The target is an SHSP domain-containing protein from Methanosarcinaceae.

Target sequence: MVKMSPDIFSCSDDEGNLDIEIDMFGVKKENIELKMVEEGFFVRAKREETGVEYVGTYAFCCAVVPEKAVAKYVDGKLYVKVPYRESTETVDVKIQ

Starting antibody Fv, with each chain numbered sequentially: VH: QVQLQESGPGLVKPSQTLSLTCTVSAYIMGYGDHWNWIRQHPGKGLEWIGYIELIGITEYNPSLKSRVTISRDTSKNQFSLKLSSVTAADTAVYYCARAENVDALDSWGQGTTLTVSS VL: DIQMTQSPSSLSASVGDRVTITCRASQNIDDYLAWYQQKPGKVPKPLIYSASNLQSGVPSRFSGSGSGTDFTLTISSLQPEDVATYFCHQYDLLPQTFGAGTKLELK

Co-folded model of the target and the binder:
């Protein structure tokens, strides 16, 4: 059985989300496992016909909100959108 | 060659929290590896406790999940097990072990014996 | 939870014998099965991963076969140093589980 790291592309959008595209050709959607924490994710998928397995762990540069992540598998690619964790409070900083 | 070494108290009283540390040497812990705890009861088989992956993802045996915490300290190249509310049933040899990306356990520590006794 | 049933629980064999140990999973685990050797008072030693792949440094007399639910560890010609307990291990589904072990002794 051969293990491969999937190619991963990511960028931020204008709405405060991280957009992730994961190349996972030749797998069934039900064989994809995606686990995410604030700091990154783990992804795994079996390729049934060849026994090739995609496995990867990837770190984010900035914390995200995994509870709000959405993922879709379309045409051999796993598309993931997750918002960054943001500060919600403006503070006037005192100058000493 | 990766080397793992367990350390801990050896003897713990019932209801206390067991705390074990696995020190990894000759290898810097990296993403993609699963850092496991396994135990072996006297004269019996092996039981998987759980793992941590360096990004912070943990998985625990459901039989122990309410009592177990696995953590890592990358600055010391270590990972740890805490098991709360121990009883005599928790007496075992505890092993730490490495698996590459949910693979088989390819490197094991030497094991440390924990006895739970009044 | 996936139950791993090993057979036999113990056996005795002579030097040079072909030894076969089996492991059955309660559901399909594809080839996510490993074998370990444990000598008395020692830590388990990896032998086989992915059902049939020999770990580095393991003698070629050891081999593994099977997929799905039925798996076999074979020692083609038993040596005195092979006296040990052998465990199978499934790592497909959580929680990971082990067989109860097969104790191998010399006659």
């Amino acid at each position: 059985m051969v293990k491969m790291s999937p190619d991963i592309f990511s960028c931020s959008d204008d709405e405060g989300n991280l957009d992730i595209e994961i190349d996972m050709f030749g797998v069934k959607k039900e064989n994809i496992e995606l686990k995410m924490v604030e700091e990154g994710f783990f992804v795994r998928a079996k390729r049934e016909e060849t026994g090739v397995e995609y496995v990867g762990t990837y770190a984010f540069c900035c914390a995200v909100v995994p509870e709000k992540a959405v993922a879709k598998y379309v045409d051999g690619k796993l598309y993931v959108k997750v918002p960054y964790r943001e500060s919600t409070e403006t503070v006037d900083v005192k100058i000493q | 060659q990766v080397q793992l070494q367990e350390s801990g108290p050896g003897l713990v009283k019932p209801s206390q929290t067991l705390s074990l540390t696995c020190t990894v040497s000759a290898y810097i812990m990296g993403y993609g590896d699963h850092w496991n705890w396994i135990r072996q009861h006297p004269g019996k088989g092996l039981e998987w406790i759980g793992y941590i992956e360096l990004i912070g993802i943990t998985e625990y045996n459901p039989s122990l999940k309410s009592r177990v915490t696995i953590s890592r300290d990358t600055s010391k190249n270590q990972f740890s097990l805490k098991l709360s509310s121990v009883t005599a049933a928790d007496t075992a040899v505890y092993y730490c072990a490495r698996a590459e990306n949910v693979d088989a356990l390819d490197s094991w520590g030497q094991g440390t014996t924990l006895t739970v006794s009044s | 939870d996936i139950q791993m049933t090993q057979s036999p629980s113990s056996l005795s064999a002579s030097v040079g014998d072909r030894v076969t140990i089996t492991c059955r999973a309660s559901q399909n685990i594809d080839d996510y099965l490993a074998w370990y050797q444990q000598k008395p008072g020692k830590v388990p030693k990896p032998l086989i991963y992915s059902a049939s792949n020999l770990q580095s440094g393991v003698p070629s007399r050891f081999s593994g076969s099977g997929s799905g639910t039925d798996f076999t560890l074979t020692i083609s010609s038993l040596q005195p140093e092979d006296v040990a307990t052998y465990f199978c291990h499934q790592y497909d589904l959580l929680p990971q589980t082990f067989g109860a072990g097969t104790k191998l002794e010399l006659k």

All structures and binding effects here were predicted by computation, and none was measured.

The first round paired heavy Ile55Leu with light Asp30Gly and ranked lower than the starting design, which remained the incumbent. Heavy Ile55, in CDR-H2, had rested against target Val37, Glu39, Gly40, Thr57 and Ala59, while light Asp30, in CDR-L1, had formed a salt bridge with target Lys46. The variant could not be placed reliably, so either the altered branching or the lost charge may have been responsible.

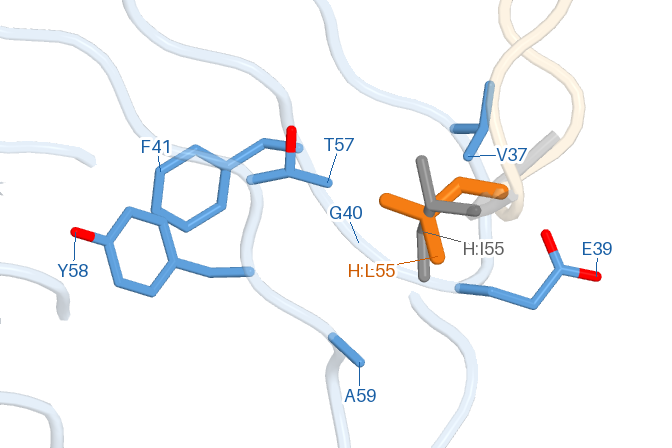
Heavy Ile55Leu near target Val37, Gly40, Thr57 and Ala59, with the old side chain gray, the new one orange and target residues blue. In every panel, a dashed line is a polar contact in that particular model; a bond that most other predictions lack is treated as absent in the text.

Heavy Ile55Tyr with heavy Asn101Trp also ranked worse. Asn101, in CDR-H3, had only grazed target Lys3 and Val55. Both substitutions added bulky rings that may have been hard to accommodate, but no dependable pose emerged to show this.

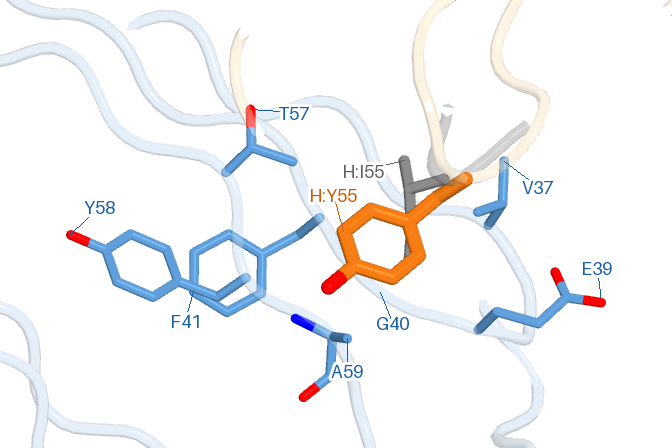
Heavy Ile55Tyr, overlaid on the earlier pose, near target Val37, Gly40, Thr57 and Ala59.

Round three combined heavy Tyr31Met, heavy Gly56Ile and light Tyr32His, and the modelled interaction got weaker. Heavy Tyr31, in CDR-H1, had leaned on target Thr57, and heavy Gly56 had skimmed target Val37. Light Tyr32 had touched target Met1 and Lys46 and hydrogen-bonded to Glu53. The variant's placement was too uncertain to reveal which change mattered.

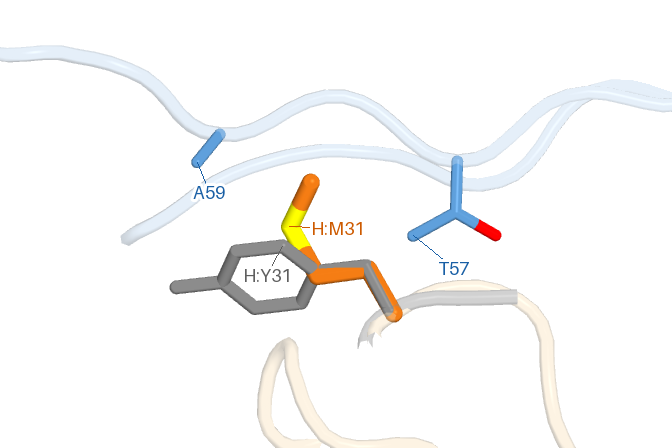
Heavy Tyr31Met, overlaid on the earlier pose, beside target Thr57 and Ala59.

With heavy Tyr31Met, Ile55Val and Val102Trp, the design ranked far higher and became the incumbent. Met31 kept the contact with target Thr57, and the smaller Val55 narrowed its reach to target Thr57 and Ala59. In CDR-H3, Trp102 retained target Phe42 and Arg44 and added target Val55, suggesting that a broad ring suited this strand surface, although its contribution was not isolated. On the light chain, Asp30 and Asp31 gained contacts with target Met1, and Asp92 a backbone hydrogen bond to target Arg44.

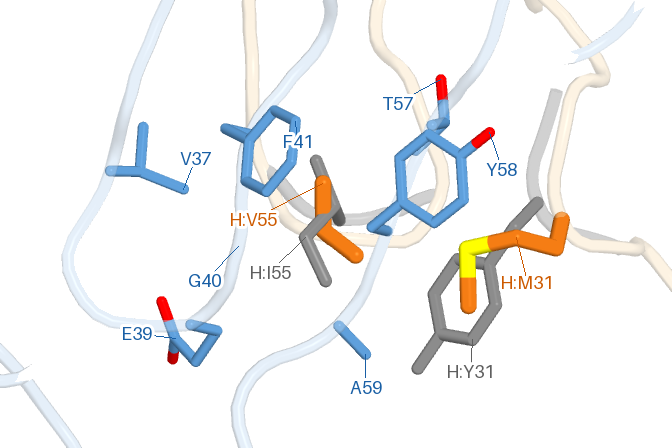
Heavy Ile55Val and Tyr31Met near target Val37, Gly40, Thr57 and Ala59.

Next came heavy Ile57Thr and Glu59Asp, which ranked far below the new incumbent and gave no trustworthy pose. Ile57 had lain against target Lys35, Val37, Phe41 and Phe42, and Glu59 had formed a salt bridge with that lysine. Threonine may have been too polar for the largely hydrophobic patch, or aspartate too short for the bridge.

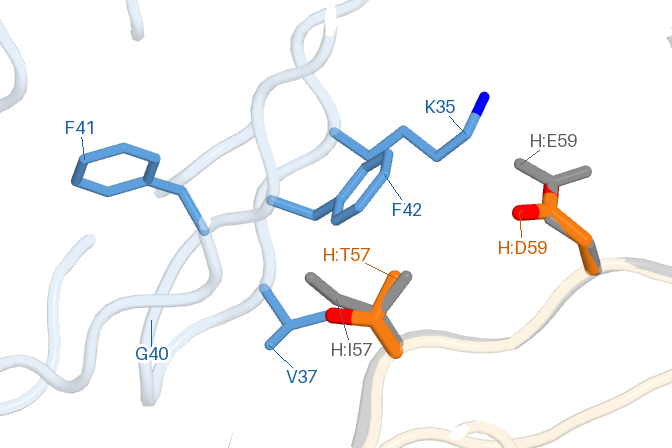
Heavy Ile57Thr and Glu59Asp, overlaid on the earlier pose, near target Lys35, Val37 and Phe42.

Heavy Gly32Arg, heavy Tyr51Leu and light Asp31Glu together made the modelled interaction much weaker. Heavy Gly32 had scarcely met target Thr57, heavy Tyr51 had no stable target contact, and light Asp31 had hydrogen-bonded to the backbone of target Met1. These sparse contacts did not explain the drop, and the variant's position was unresolved.

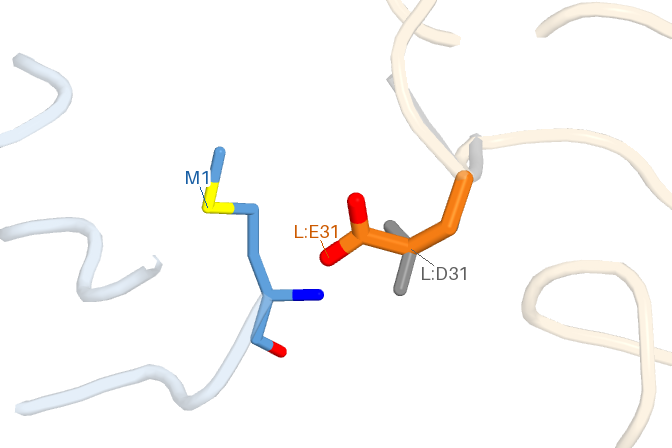
Light Asp31Glu, overlaid on the earlier pose, beside target Met1.

In round seven, heavy Glu53Leu and light Tyr32Asn ranked better and were carried forward. Heavy residue 53 exchanged a hydrogen bond to target Thr57 for contact with target Phe42, a natural partner for leucine. Light Asn32 gave up the tyrosine's contacts with target Met1, Lys46 and Glu53 and hydrogen-bonded to Lys3. Heavy Met31 reached target Ala59 and heavy Val55 reached target Gly40, while the backbone of heavy Trp102 bonded to target Lys3. These gains apparently outweighed the losses, which included heavy Asp103's salt bridge to that lysine.

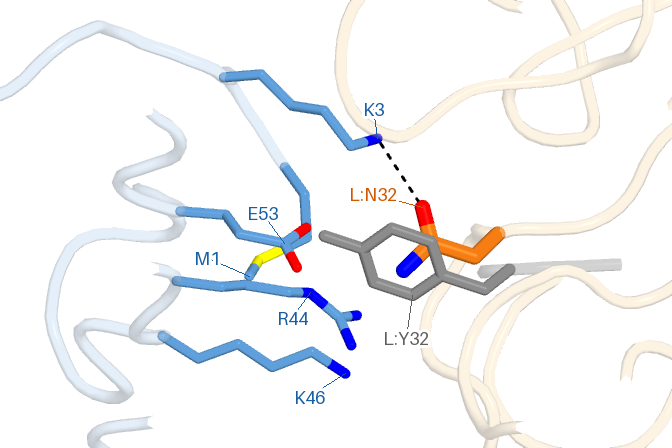
Light Tyr32Asn among target Met1, Lys3, Arg44, Lys46 and Glu53.

The combination of heavy Leu53Ile, heavy Trp102Leu and light Asp30Lys ranked much lower. Ile53 still met target Phe42, but Leu102 lost target Val55 and the bond to Lys3. Light Lys30 touched target Met1, Lys46 and Glu48, putting a positive charge where aspartate had paired with Lys46. The salt bridge from heavy framework Arg72 to target Glu39 also disappeared. Reduced coverage and charge reversal were both plausible causes.

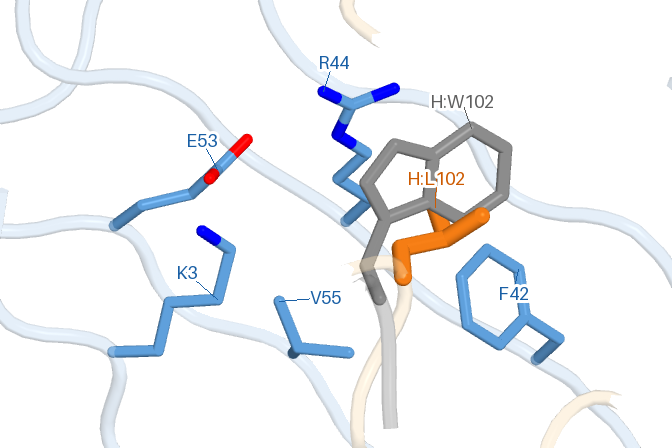
Heavy Trp102Leu near target Lys3, Phe42, Arg44 and Val55.

Heavy Met31Lys with light Asp92Trp ranked worse than the incumbent. Heavy Lys31 only brushed target Thr57 and Ala59, where methionine had sat closely. In CDR-L3, Trp92 kept the backbone bond to target Arg44 but forfeited the salt bridges to Arg44 and Lys46, and light Asp30 switched from target Lys46 to Arg47. Removing an acid from beside target Glu53 apparently did not compensate.

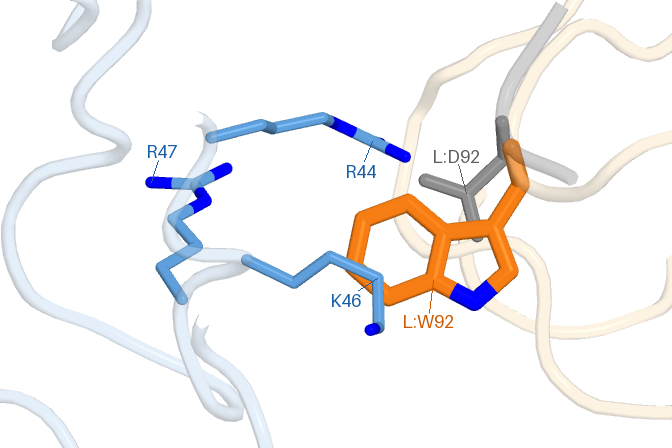
Light Asp92Trp beside target Arg44, Lys46 and Arg47.

For light Asn32Asp and Tyr91Lys, the modelled interaction was far weaker. Asp32 formed salt bridges with target Lys3, Arg44 and Lys46, but also sat near the like-charged target Glu53. Residue 91 went from skimming target Lys3 to skimming Arg44, now with a positive charge of its own, and heavy Trp102 lost its bond to target Lys3. Repulsion, or the cost of burying charges, may have outweighed the new bridges.

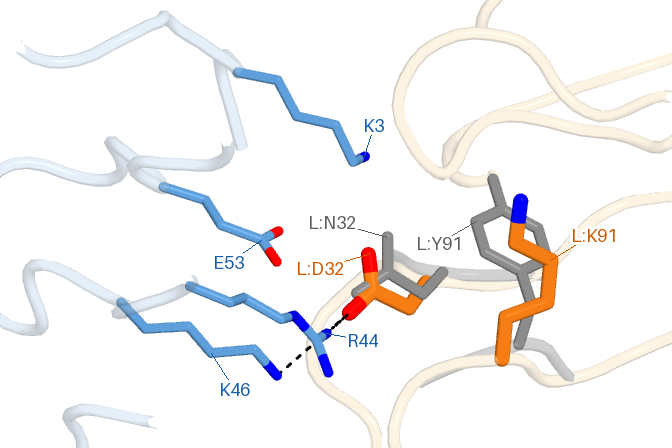
Light Asn32Asp and Tyr91Lys near target Lys3, Arg44, Lys46 and Glu53.

Round eleven introduced heavy Ile57Leu and Trp102Tyr, which ranked higher and gave a new incumbent. Leu57 kept target Lys35 and Val37 but released Phe41 and Phe42. Tyr102 covered target Phe42, Arg44 and Val55 as tryptophan had, without the backbone bond to Lys3. Heavy Asp103 regained its bridge to that lysine, heavy His34 met target Phe42, and heavy Leu53 reached target Thr57. The slimmer ring may have let its neighbors settle closer, though either substitution could have driven the gain.

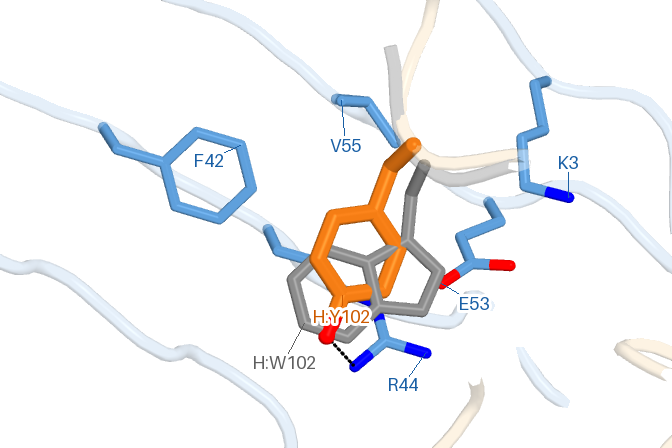
Heavy Trp102Tyr near target Lys3, Phe42, Arg44 and Val55.

A variant carrying heavy Val55Ser, heavy Tyr102Trp and light Asp31Tyr ranked far worse. Ser55 lost valine's hold on target Thr57 and Ala59 and only grazed Val37, Glu39 and Gly40, while heavy Met31 and Leu53 also left target Thr57. Trp102 recovered its bond to target Lys3 as heavy Asp103 lost its bridge, and light Tyr31 touched target Met1 without the hydrogen bond. Since tryptophan had served in earlier incumbents, the other substitutions seemed likelier sources of so large a drop.

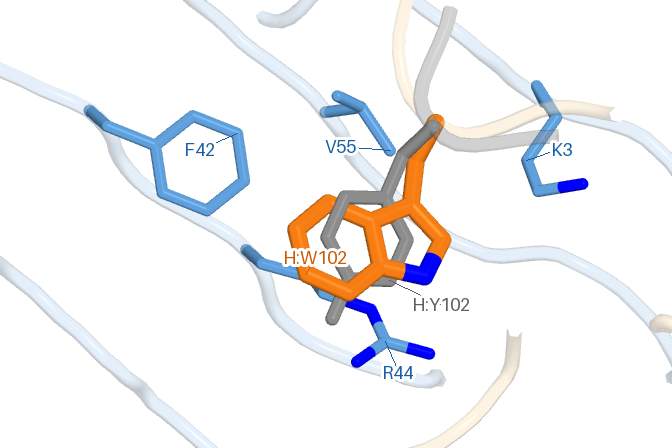
Heavy Tyr102Trp beside target Lys3, Phe42, Arg44 and Val55.

Heavy Gly56Phe, heavy Leu57Ile and light Asp30Ile greatly weakened the modelled interaction. Phe56 lay against target Glu39, and Ile57 traded target Lys35 for Phe41 and Phe42. Light Ile30 touched target Met1 and Lys46 but could not form aspartate's salt bridge. Heavy Arg72 and Asp103 lost their bridges too, so added nonpolar contact seemed a poor exchange for charge pairing.

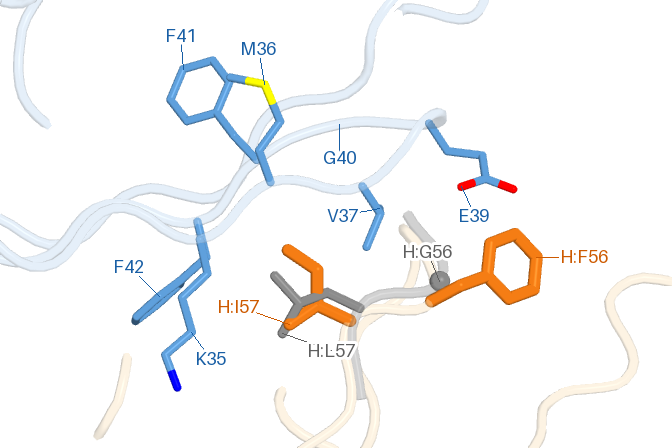
Heavy Leu57Ile and Gly56Phe near target Lys35, Val37, Glu39 and Phe42.

Substituting heavy Leu53Arg and Val55Phe gave a much lower ranking and no reliable placement. Leu53 had contacted target Phe42 and Thr57, and Val55 had fitted against target Gly40, Thr57 and Ala59. A long charged side chain and a large ring may have overcrowded this patch.

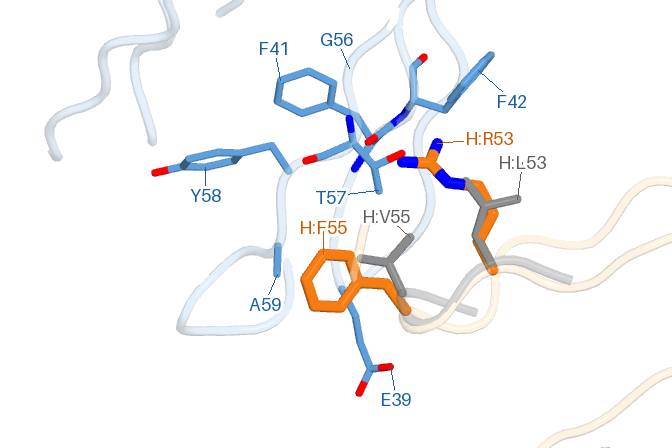
Heavy Val55Phe and Leu53Arg, overlaid on the earlier pose, near target Phe42, Thr57 and Ala59.

Heavy Met31Ile with light Leu94Met left the ranking essentially unchanged, and the incumbent stayed. Ile31 kept target Thr57 and Ala59 and added Tyr58, while heavy Leu53 lost target Thr57. Light residue 94 went from a faint contact with target Lys35 to no persistent one. Both positions seemed to tolerate these conservative changes.

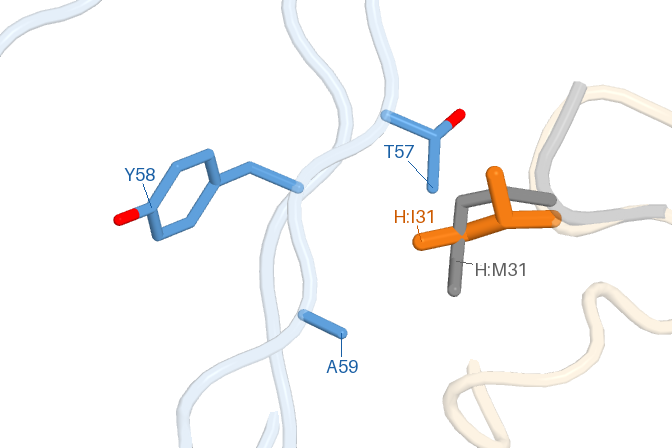
Heavy Met31Ile beside target Thr57, Tyr58 and Ala59.

The best design overall came from round eleven. It carried heavy Tyr31Met, Glu53Leu, Ile55Val, Ile57Leu and Val102Tyr with light Tyr32Asn, ranked far above the start, and had a confidently predicted interface.

Final sequence: VH: QVQLQESGPGLVKPSQTLSLTCTVSAYIMGMGDHWNWIRQHPGKGLEWIGYILLVGLTEYNPSLKSRVTISRDTSKNQFSLKLSSVTAADTAVYYCARAENYDALDSWGQGTTLTVSS VL: DIQMTQSPSSLSASVGDRVTITCRASQNIDDNLAWYQQKPGKVPKPLIYSASNLQSGVPSRFSGSGSGTDFTLTISSLQPEDVATYFCHQYDLLPQTFGAGTKLELK

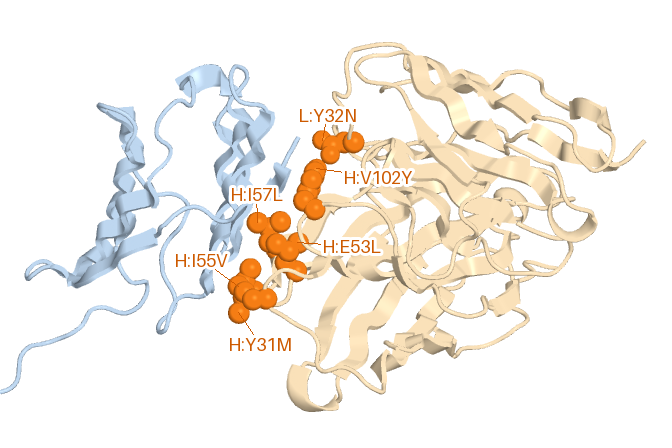
The final complex, with the target pale blue, the binder pale orange and side chains that differ from the start as orange spheres.

Every round changed several residues, so the preferences at single positions remain inferences. The predictions favor modest hydrophobic side chains over target Val37, Gly40, Phe42, Thr57 and Ala59: methionine or isoleucine at heavy 31, leucine at heavy 53 and 57, and valine at heavy 55. They also favor an aromatic ring at heavy 102, with tyrosine in the best design, spanning target Phe42, Arg44 and Val55.

Around this core, they favor keeping the charge pairs: heavy Glu59 with target Lys35, heavy Arg72 with target Glu39, heavy Asp103 with target Lys3, light Asp30 with target Lys46, and light Asp92 with target Arg44 and Lys46. Hydrogen bonds complete the site, from light Asp31 to the backbone of target Met1 and from neutral light Asn32 to target Lys3 and Glu53. The predictions disfavor bulk at heavy 55 or 56, small polar residues at heavy 55 or 57, positive charge at heavy 31 or 53, loss of the acids at light 30 or 92, and added charges at light 32 and 91 together.